Scientist: An isoleucine on a helix marks this site on our target, a bacterial phospholipid/glycerol acyltransferase domain-containing protein. The binder is a nanobody, numbered sequentially rather than by antibody convention.

The target: MDVLFFRKINMKKIIGKYLLKLLGWKLKIHGDPKVLDRCILVVAPHTHNDEYLLGNFAFWQLGKPLKIIIKDAHTKAWYGGIVKALGGIGIDRSQRNDLVNFVANEFKKEDFALVITPEGTRSFVEKWRKGFYHMAMTAKVPIVLAAGDFKTKTIYLGYHLPYEKYSTMSYEEILDDFRNYFIAHEIHPKVKENWNPNFQ

The starting nanobody: EVQLVESGGGLVQPGGSLRLSCTASGMIPDLNVMGWYRQAPGNQRELAATITTRGLAAYADSVKGRFTISRDKNTVYLQMNSLKPEDTAVYYCHLFQIFEEEPSRNYWGQGTQVTVSS

In silico complex, binder last:
């Protein structure tokens, strides 16, 4: 094993752990963190950009790849190397029109956690976008929740529905499972008025 | 295996009150939610109210201000005031359990009829 490669991996874990501790945040993992190696990561509540930042620090601490889909203009810009290093997957207009198949093909290439914010915005919404469900069904990967509770400064990771379970559930049953999860943990978002705990 | 035993339903006039209760048998984990769902004829089951083990309550918009959920350990109560004909439904007690290394578990009561009619 290359010593420089090993040191870079250890440095990210140390930096992630230090940054979470400095910000006063705790990381709580539900069950075996191995599920985070290959999944659709549903991030909710999403009321502020802090959730994405904290999620990156958590995945650095875990030494696991976290990715997000972005416009390819950002990956092709002069700062594009940084965007890709932080997990950005650039897509063009045609790839956005068939995002479910694009995601499935990316999972054939490698293992990672893909960040999806089904609210689609940081404002109050009544309905979640179904994209995460279709992506997971097509790629046959677990759907994993990532939730930040801003009252206790706790990141909850790892609660999930495996493909074998959610493939037999209705979409509404999946959402009800997630709503009860957020209620059980008494999740407090950063911007309370932007969160709908009764999302549809 | 957990069992939910419901009571308190019945027939009441508009503007009246009823109190539902539900007791979960057995040991349940600390991380759980108890609550009430309701289903009117021809409709889908909908959430009415939830309460956490620490006492944090939440309500559907349709019942806010009229219903009050409360909890004493494994027993949950739903005080229903100012009842309207549209509150007529079968009310189901629900328990949602989170285990550290297992999928969540859901338990449902058998349902209790609430009828609001003159």
């Amino acid at each position: 094993m290359d010593v420089l490669f090993f040191r870079k991996i250890n440095m990210k874990k140390i930096i992630g752990k230090y940054l979470l501790k400095l910000l006063g945040w705790k990381l709580k993992i539900h069950g075996d963190p191995k599920v985070l190696d290959r999944c659709i990561l549903v991030v909710a509540p999403h009321t502020h950009n802090d959730e994405y930042l904290l999620g990156n620090f958590a995945f650095w601490q875990l030494g696991k790849p976290l990715k997000i889909i972005i416009k390819d203009a950002h990956t092709k810009a002069w700062y594009g190397g940084i965007v890709k290093a932080l997990g950005g997957i650039g897509i063009d207009r045609s790839q956005r029109n068939d995002l479910v198949n694009f995601v499935a093909n990316e999972f054939k290439k490698e293992d990672f956690a893909l960040v999806i914010t089904p609210e689609g915005t940081r404002s109050f919404v009544e309905k979640w976008r179904k994209g995460f469900y279709h992506m997971a069904m097509t790629a046959k990967v677990p759907i994993v929740l990532a939730a930040g509770d801003f009252k206790t400064k706790t990141i909850y990771l790892g609660y999930h529905l495996p493909y074998e379970k959610y493939s037999t559930m209705s979409y509404e049953e999946i959402l009800d499972d997630f709503r009860n999860y957020f209620i059980a943990h008494e999740i407090h978002p950063k911007v309370k008025e932007n969160w709908n705990p009764n999302f549809q | 295996e957990v069992q939910l035993v419901e009571s308190g339903g019945g027939l009441v006039q508009p503007g009246g009150s009823l109190r539902l209760s539900c007791t979960a048998s057995g040991m349940i984990p600390d991380l759980n939610v108890m609550g009430w769902y309701r289903q009117a004829p021809g409709n889908q089951r909908e959430l009415a109210a939830t309460i956490t083990t620490r006492g944090l309550a939440a309500y559907a918009d349709s019942v806010k201000g009229r219903f009050t959920i409360s909890r004493d350990k494994n027993t949950v109560y739903l005080q229903m005031n100012s009842l309207k004909p549209e509150d007529t439904a079968v009310y189901y007690c629900h328990l949602f359990q989170i285990f550290e290394e297992e999928p969540s578990r859901n338990y449902w009561g058998q349902g209790t009829q609430v009828t609001v009619s003159s």

Colleague: All structures and binding effects here are computed, not measured, and may be mistaken. Each candidate is compared with the template, the best design so far.

Scientist: The binder's CDR3 Asn106 only grazes target Asp177. Is N106H harmful or helpful?

Colleague: Helpful, by prediction, so it enters the template. Histidine rests against Asp177 and hydrogen-bonds to it, probably reaching the carboxylate more easily.

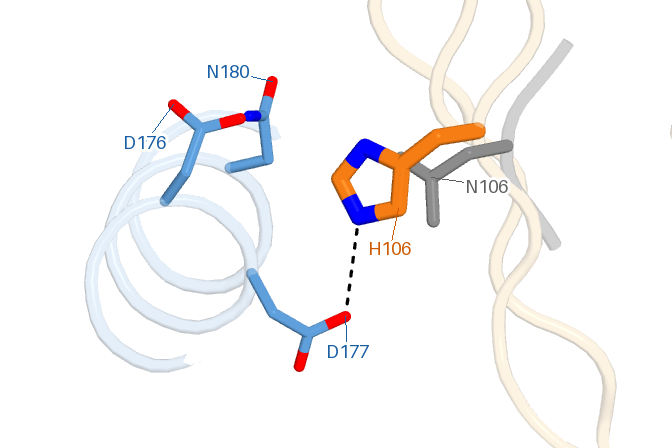
N106H near target Asp176, Asp177 and Asn180, with the old side chain gray, the new orange and target residues blue. Only one of the repeated predictions is pictured each time, with dashes for its possible hydrogen bonds; a bond that most other predictions lack is treated as absent in the text.

Scientist: CDR2 Leu56 touches target Glu186, Ala58 has no steady partner, and CDR3 Ile98 meets target Tyr181. Say whether L56S+A58L+I98V raises binding.

Colleague: It does in the model, and all three carry forward. Ser56 keeps its contact, Val98 shifts to target His185, and Leu58 reaches target Ile183, Pro197 and Asn198. Burying more nonpolar surface may help, though no swap is isolated.

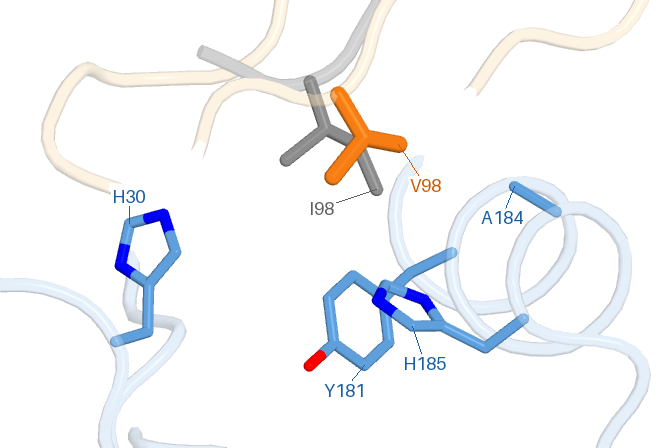
I98V with target His30, Tyr181, Ala184 and His185.

Scientist: Binder Thr50, Ser56 and His106 meet target Ile183, Glu186 and Asp177, respectively. Which direction does affinity move with T50D+S56R+H106M?

Colleague: Steeply downward, as computed. Arg56 bonds to Glu186's backbone, Met106 trades its hydrogen bond for contact with target Asn180, and Asp50 hardly engages. A charge beside nonpolar Ile183 may contribute.

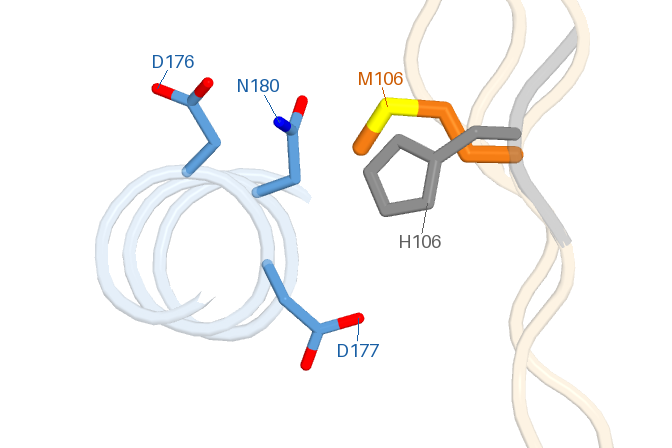
H106M with target Asp176, Asp177 and Asn180.

Scientist: CDR3 Ser104 hydrogen-bonds to target Tyr159 and Asp177. Is S104P harmful or helpful?

Colleague: Harmful, the prediction says. Proline still touches Tyr159 but lacks a hydroxyl, and the lost bonds likely explain the drop.

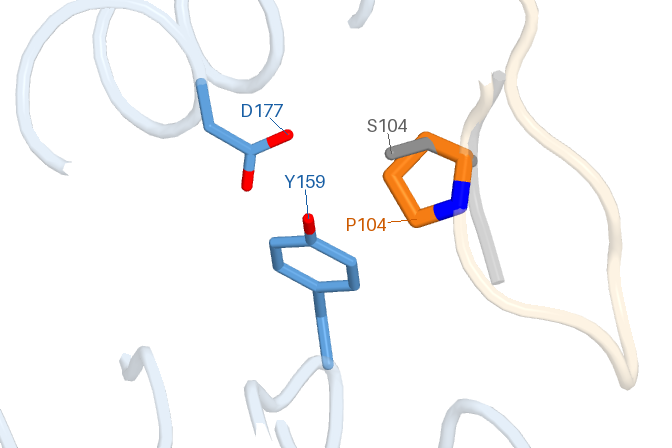
S104P with target Tyr159 and Asp177.

Scientist: CDR3 Phe99 bonds through its backbone to target His30. Say whether F99L raises binding.

Colleague: It doesn't; predicted binding is flat, and the template stays. Leucine keeps that bond, which needs no ring, although neighbouring binder residues lose some contacts.

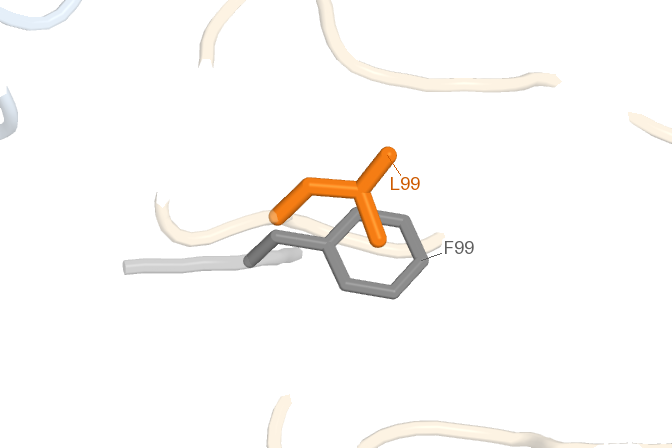
F99L, with no target residue close enough to draw.

Scientist: CDR1 Leu31 lies against target Ala184 and His185. CDR2 Thr52 touches target Ile183 and hydrogen-bonds to Glu186, which binder Ser56 also meets. Where does affinity go with L31S+T52R+S56R?

Colleague: Far downward, in the model. Arg52 forms a salt bridge with Glu186, but Ser31 only brushes Ala184, and Arg56 approaches target Lys192. Lost packing and charge repulsion may outweigh the bridge.

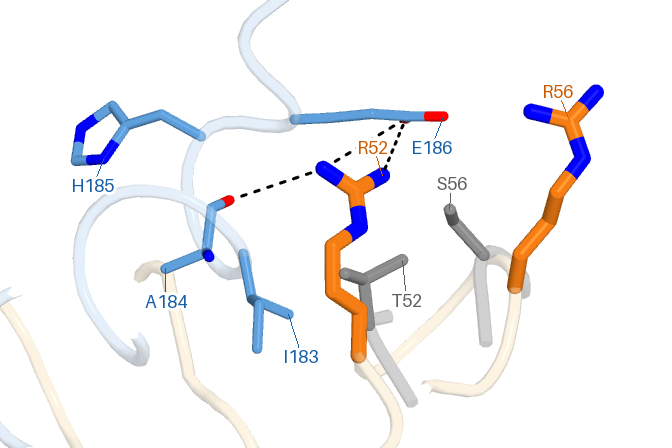
T52R+S56R with target Ile183, Ala184, His185 and Glu186.

Scientist: Take binder Thr52 alone, with its bond to target Glu186. Does T52I harm or help?

Colleague: It harms predicted binding. Isoleucine still touches target Ile183 and Glu186 but cannot hydrogen-bond, and binder Arg54 and Ser56 lose Glu186 too. The hydroxyl seems to position this loop.

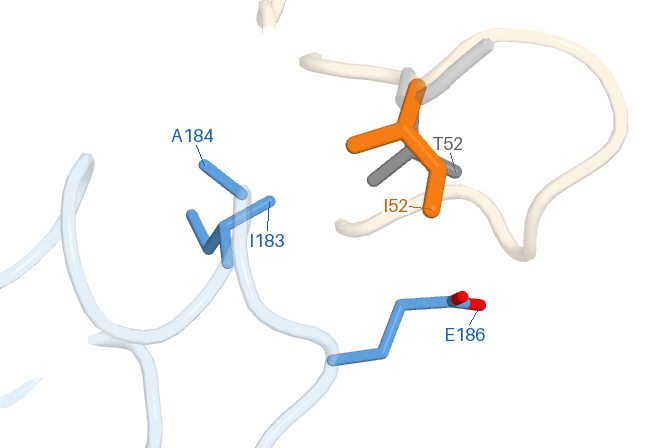
T52I with target Ile183, Ala184 and Glu186.

Scientist: Binder Thr50 and Thr52 share target Ile183, while His106 bonds to target Asp177. Say whether T50E+T52Y+H106N raises binding.

Colleague: It doesn't; computed binding falls sharply. The nanobody cannot be placed reliably, so there are no contacts to explain why.

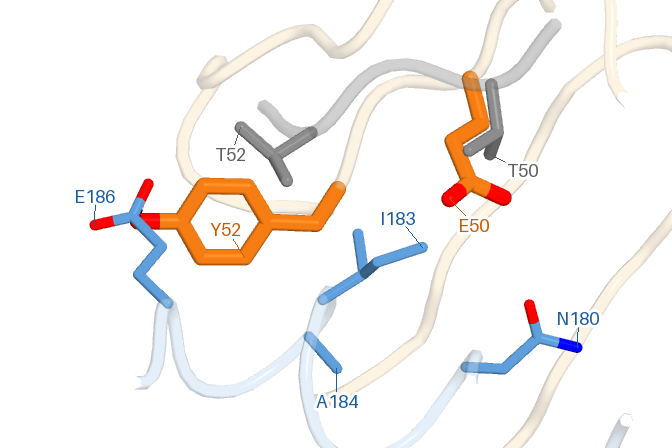
T50E+T52Y with target Asn180, Ile183, Ala184 and Glu186.

Scientist: CDR3 Phe96 covers target Asn180, Tyr181 and Ala184, and binder Ser104 and His106 both bond to target Asp177. Which way does affinity move with F96A+S104A+H106N?

Colleague: A long way down, by prediction. Ala96 retains only Asn180, Asn106 skims that residue, and Ala104 bonds by its backbone to target Tyr159. Losing the ring along with the Asp177 bonds probably undermines the grip on the helix.

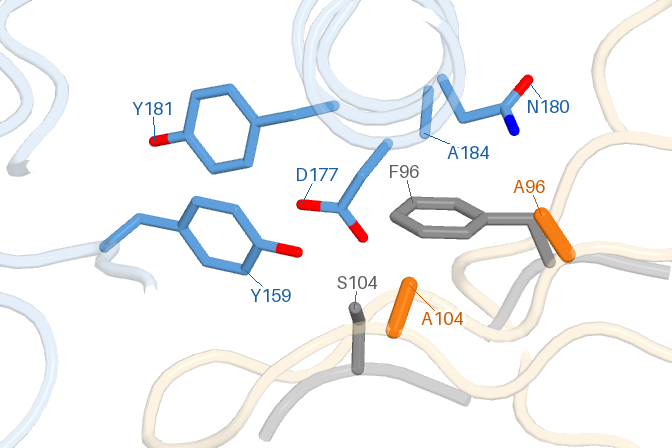
F96A+S104A with target Tyr159, Asp177, Asn180, Tyr181 and Ala184.

Scientist: Binder Thr50 and Phe96 sit against that helix, and CDR3 Pro103 grazes target Lys165. Is T50F+F96W+P103R harmful or helpful?

Colleague: Very harmful, as modelled. No dependable arrangement emerges, so crowding by the larger side chains is only a guess.

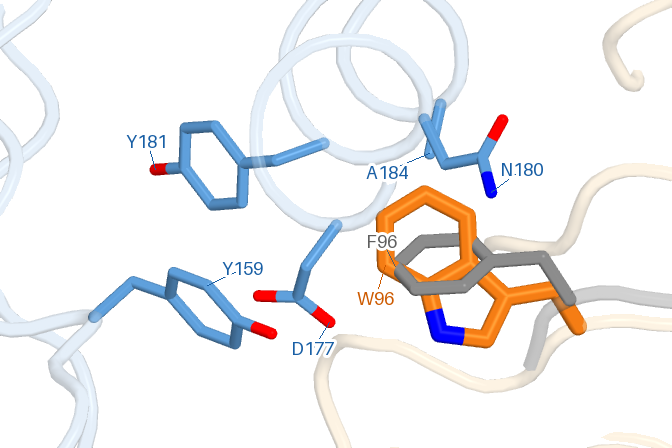
F96W with target Tyr159, Asp177, Asn180, Tyr181 and Ala184.

Scientist: Return to binder Ser104, bonded to target Tyr159 and Asp177. Does S104Y raise binding?

Colleague: No, it lowers predicted binding. Tyrosine spreads across target His30, Tyr159, Tyr181 and His185, bonding to His185, but forfeits serine's bonds. As with proline, packing seems a poor substitute for them.

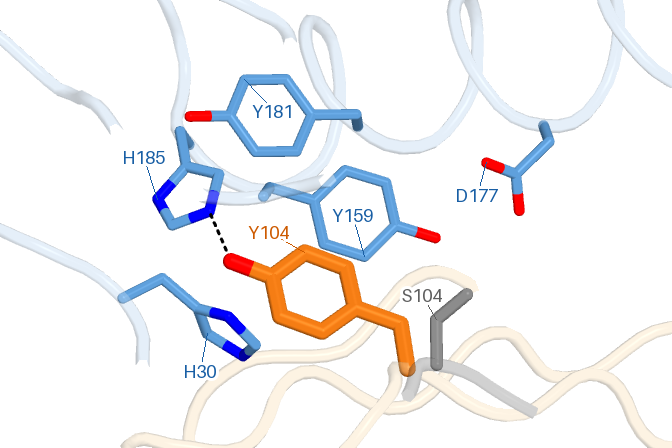
S104Y with target His30, Tyr159, Asp177, Tyr181 and His185.

Scientist: Binder His106 bonds to target Asp177. Which direction does affinity take with the reversal H106N?

Colleague: None; computed affinity stays about level, and the template keeps histidine. Asparagine scarcely reaches Asp177, so that bond seems dispensable in this template. The contacts don't explain the contrast with the earlier gain.

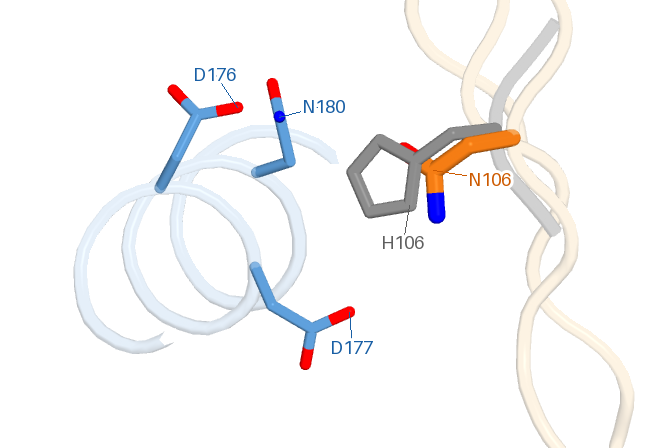
H106N with target Asp176, Asp177 and Asn180.

Scientist: CDR2 Arg54 leans on target Glu186. Is R54Q harmful or helpful?

Colleague: Neither, the model suggests, so arginine stays. Glutamine keeps the contact and binder Ser56 gains a bond to Glu186, so the positive charge looks unnecessary.

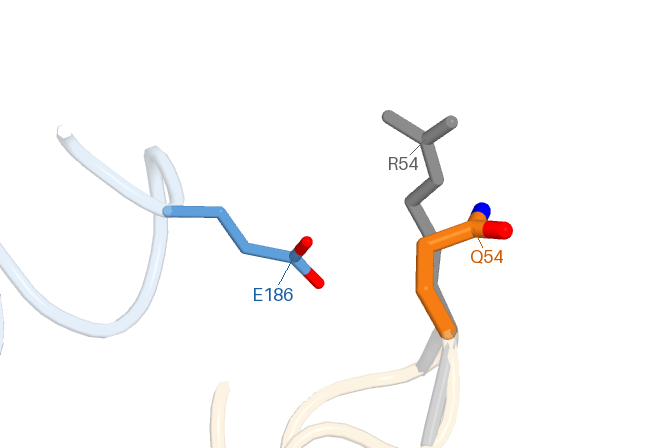
R54Q with target Glu186.

Scientist: The backbone of CDR3 Glu100 bonds to target His30 and Gly31. Say whether E100Q raises binding.

Colleague: It doesn't; expected binding is about the same, and the template stands. Glutamine keeps the Gly31 bond and adds one to target Ile29's backbone. Charge probably matters little to this main-chain pairing.

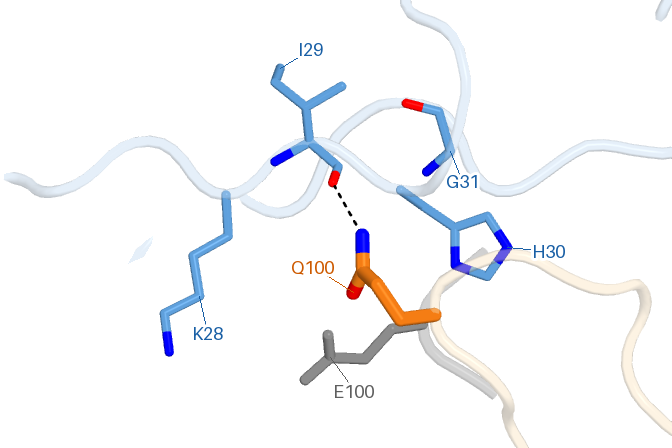
E100Q with target Lys28, Ile29, His30 and Gly31.

Scientist: Binder Ser56 touches target Glu186, Leu58 covers the target's Ile183 patch, and Ser104 holds its hydrogen bonds. Where does affinity move with S56V+L58K+S104K?

Colleague: Sharply downward, by prediction. Val56 keeps its contact, but Lys58 only skims the patch and Lys104 has no stable partner. Lost packing and lost bonds plausibly add up.

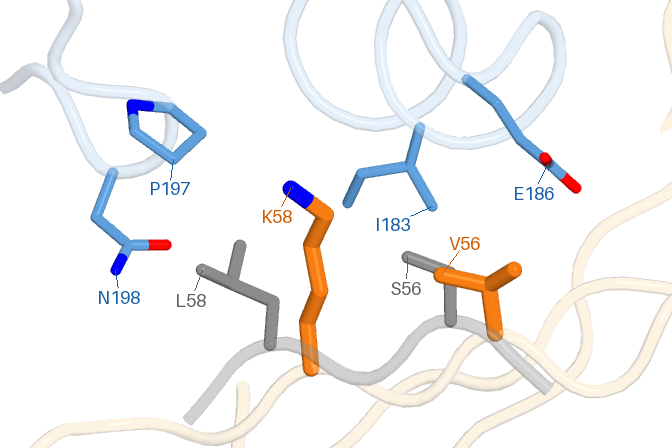
S56V+L58K with target Ile183, Glu186, Pro197 and Asn198.

Scientist: Binder Leu58 nestles against target Ile183, Pro197 and Asn198. Is L58W harmful or helpful?

Colleague: Harmful, as computed. Tryptophan reaches target Arg179 and bonds to Pro197's backbone, yet framework Tyr37 loses its bond to target Asp176. The bulk may shift the nanobody, though the contacts don't settle it.

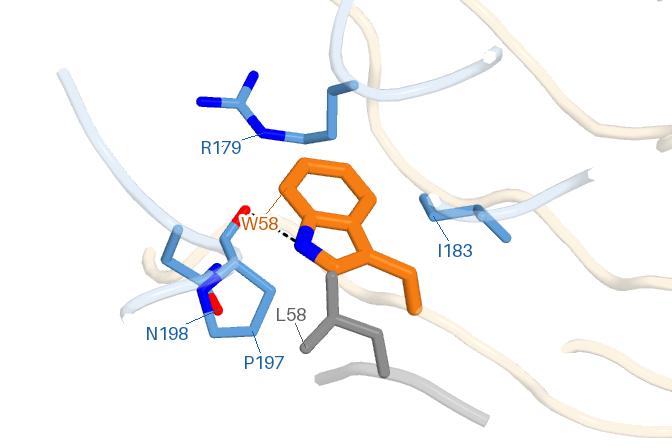
L58W with target Arg179, Ile183, Pro197 and Asn198.

Scientist: Binder Thr50 and Leu58 both touch target Ile183, with Ser56 against target Glu186. Say whether T50W+S56R+L58F raises binding.

Colleague: It doesn't; predicted binding drops greatly. Trp50 and Arg56 keep their partners, but Phe58 has no steady contact and binder Tyr37 loses its bond to target Asn180. Two neighbouring rings may crowd each other.

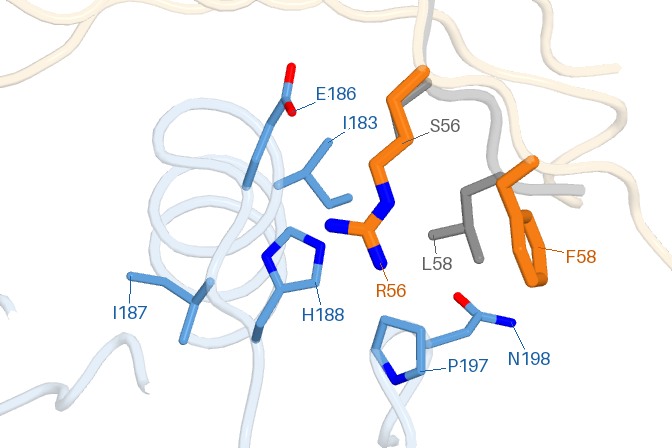
S56R+L58F with target Ile183, Glu186, Pro197 and Asn198.

Scientist: Which design comes out best?

Colleague: The template carrying N106H+L56S+A58L+I98V. It is predicted to bind far better than the start, with a confidently modelled interface.

Its sequence: EVQLVESGGGLVQPGGSLRLSCTASGMIPDLNVMGWYRQAPGNQRELAATITTRGSALYADSVKGRFTISRDKNTVYLQMNSLKPEDTAVYYCHLFQVFEEEPSRHYWGQGTQVTVSS

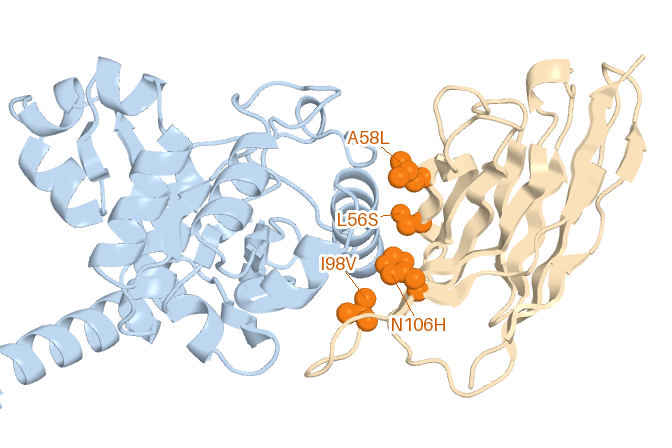
The final complex, target pale blue and binder pale orange, with side chains changed from the start as orange spheres.

Scientist: So what does this target want from a binder?

Colleague: The predictions favor a close fit around target Ile183, with a compact Thr50, a hydroxyl at 52 for target Glu186, and a medium nonpolar Leu58. Binder Leu31, Val33, Phe96 and Val98 cover the helix, and Tyr37 hydrogen-bonds to it, though none of these five, nor Thr50, is changed alone.

They also favor a small hydroxyl at binder position 104 for target Tyr159 and Asp177. His106 helps in the starting design but seems optional later, and binder positions 54, 99 and 100 tolerate the mild swaps tried. Avoid replacing Thr52 or Ser104 merely for packing, or putting tryptophan at 58. Charge or bulk at 50, arginine at 56 and lysine at 58 also look unfavorable, though only from combined swaps.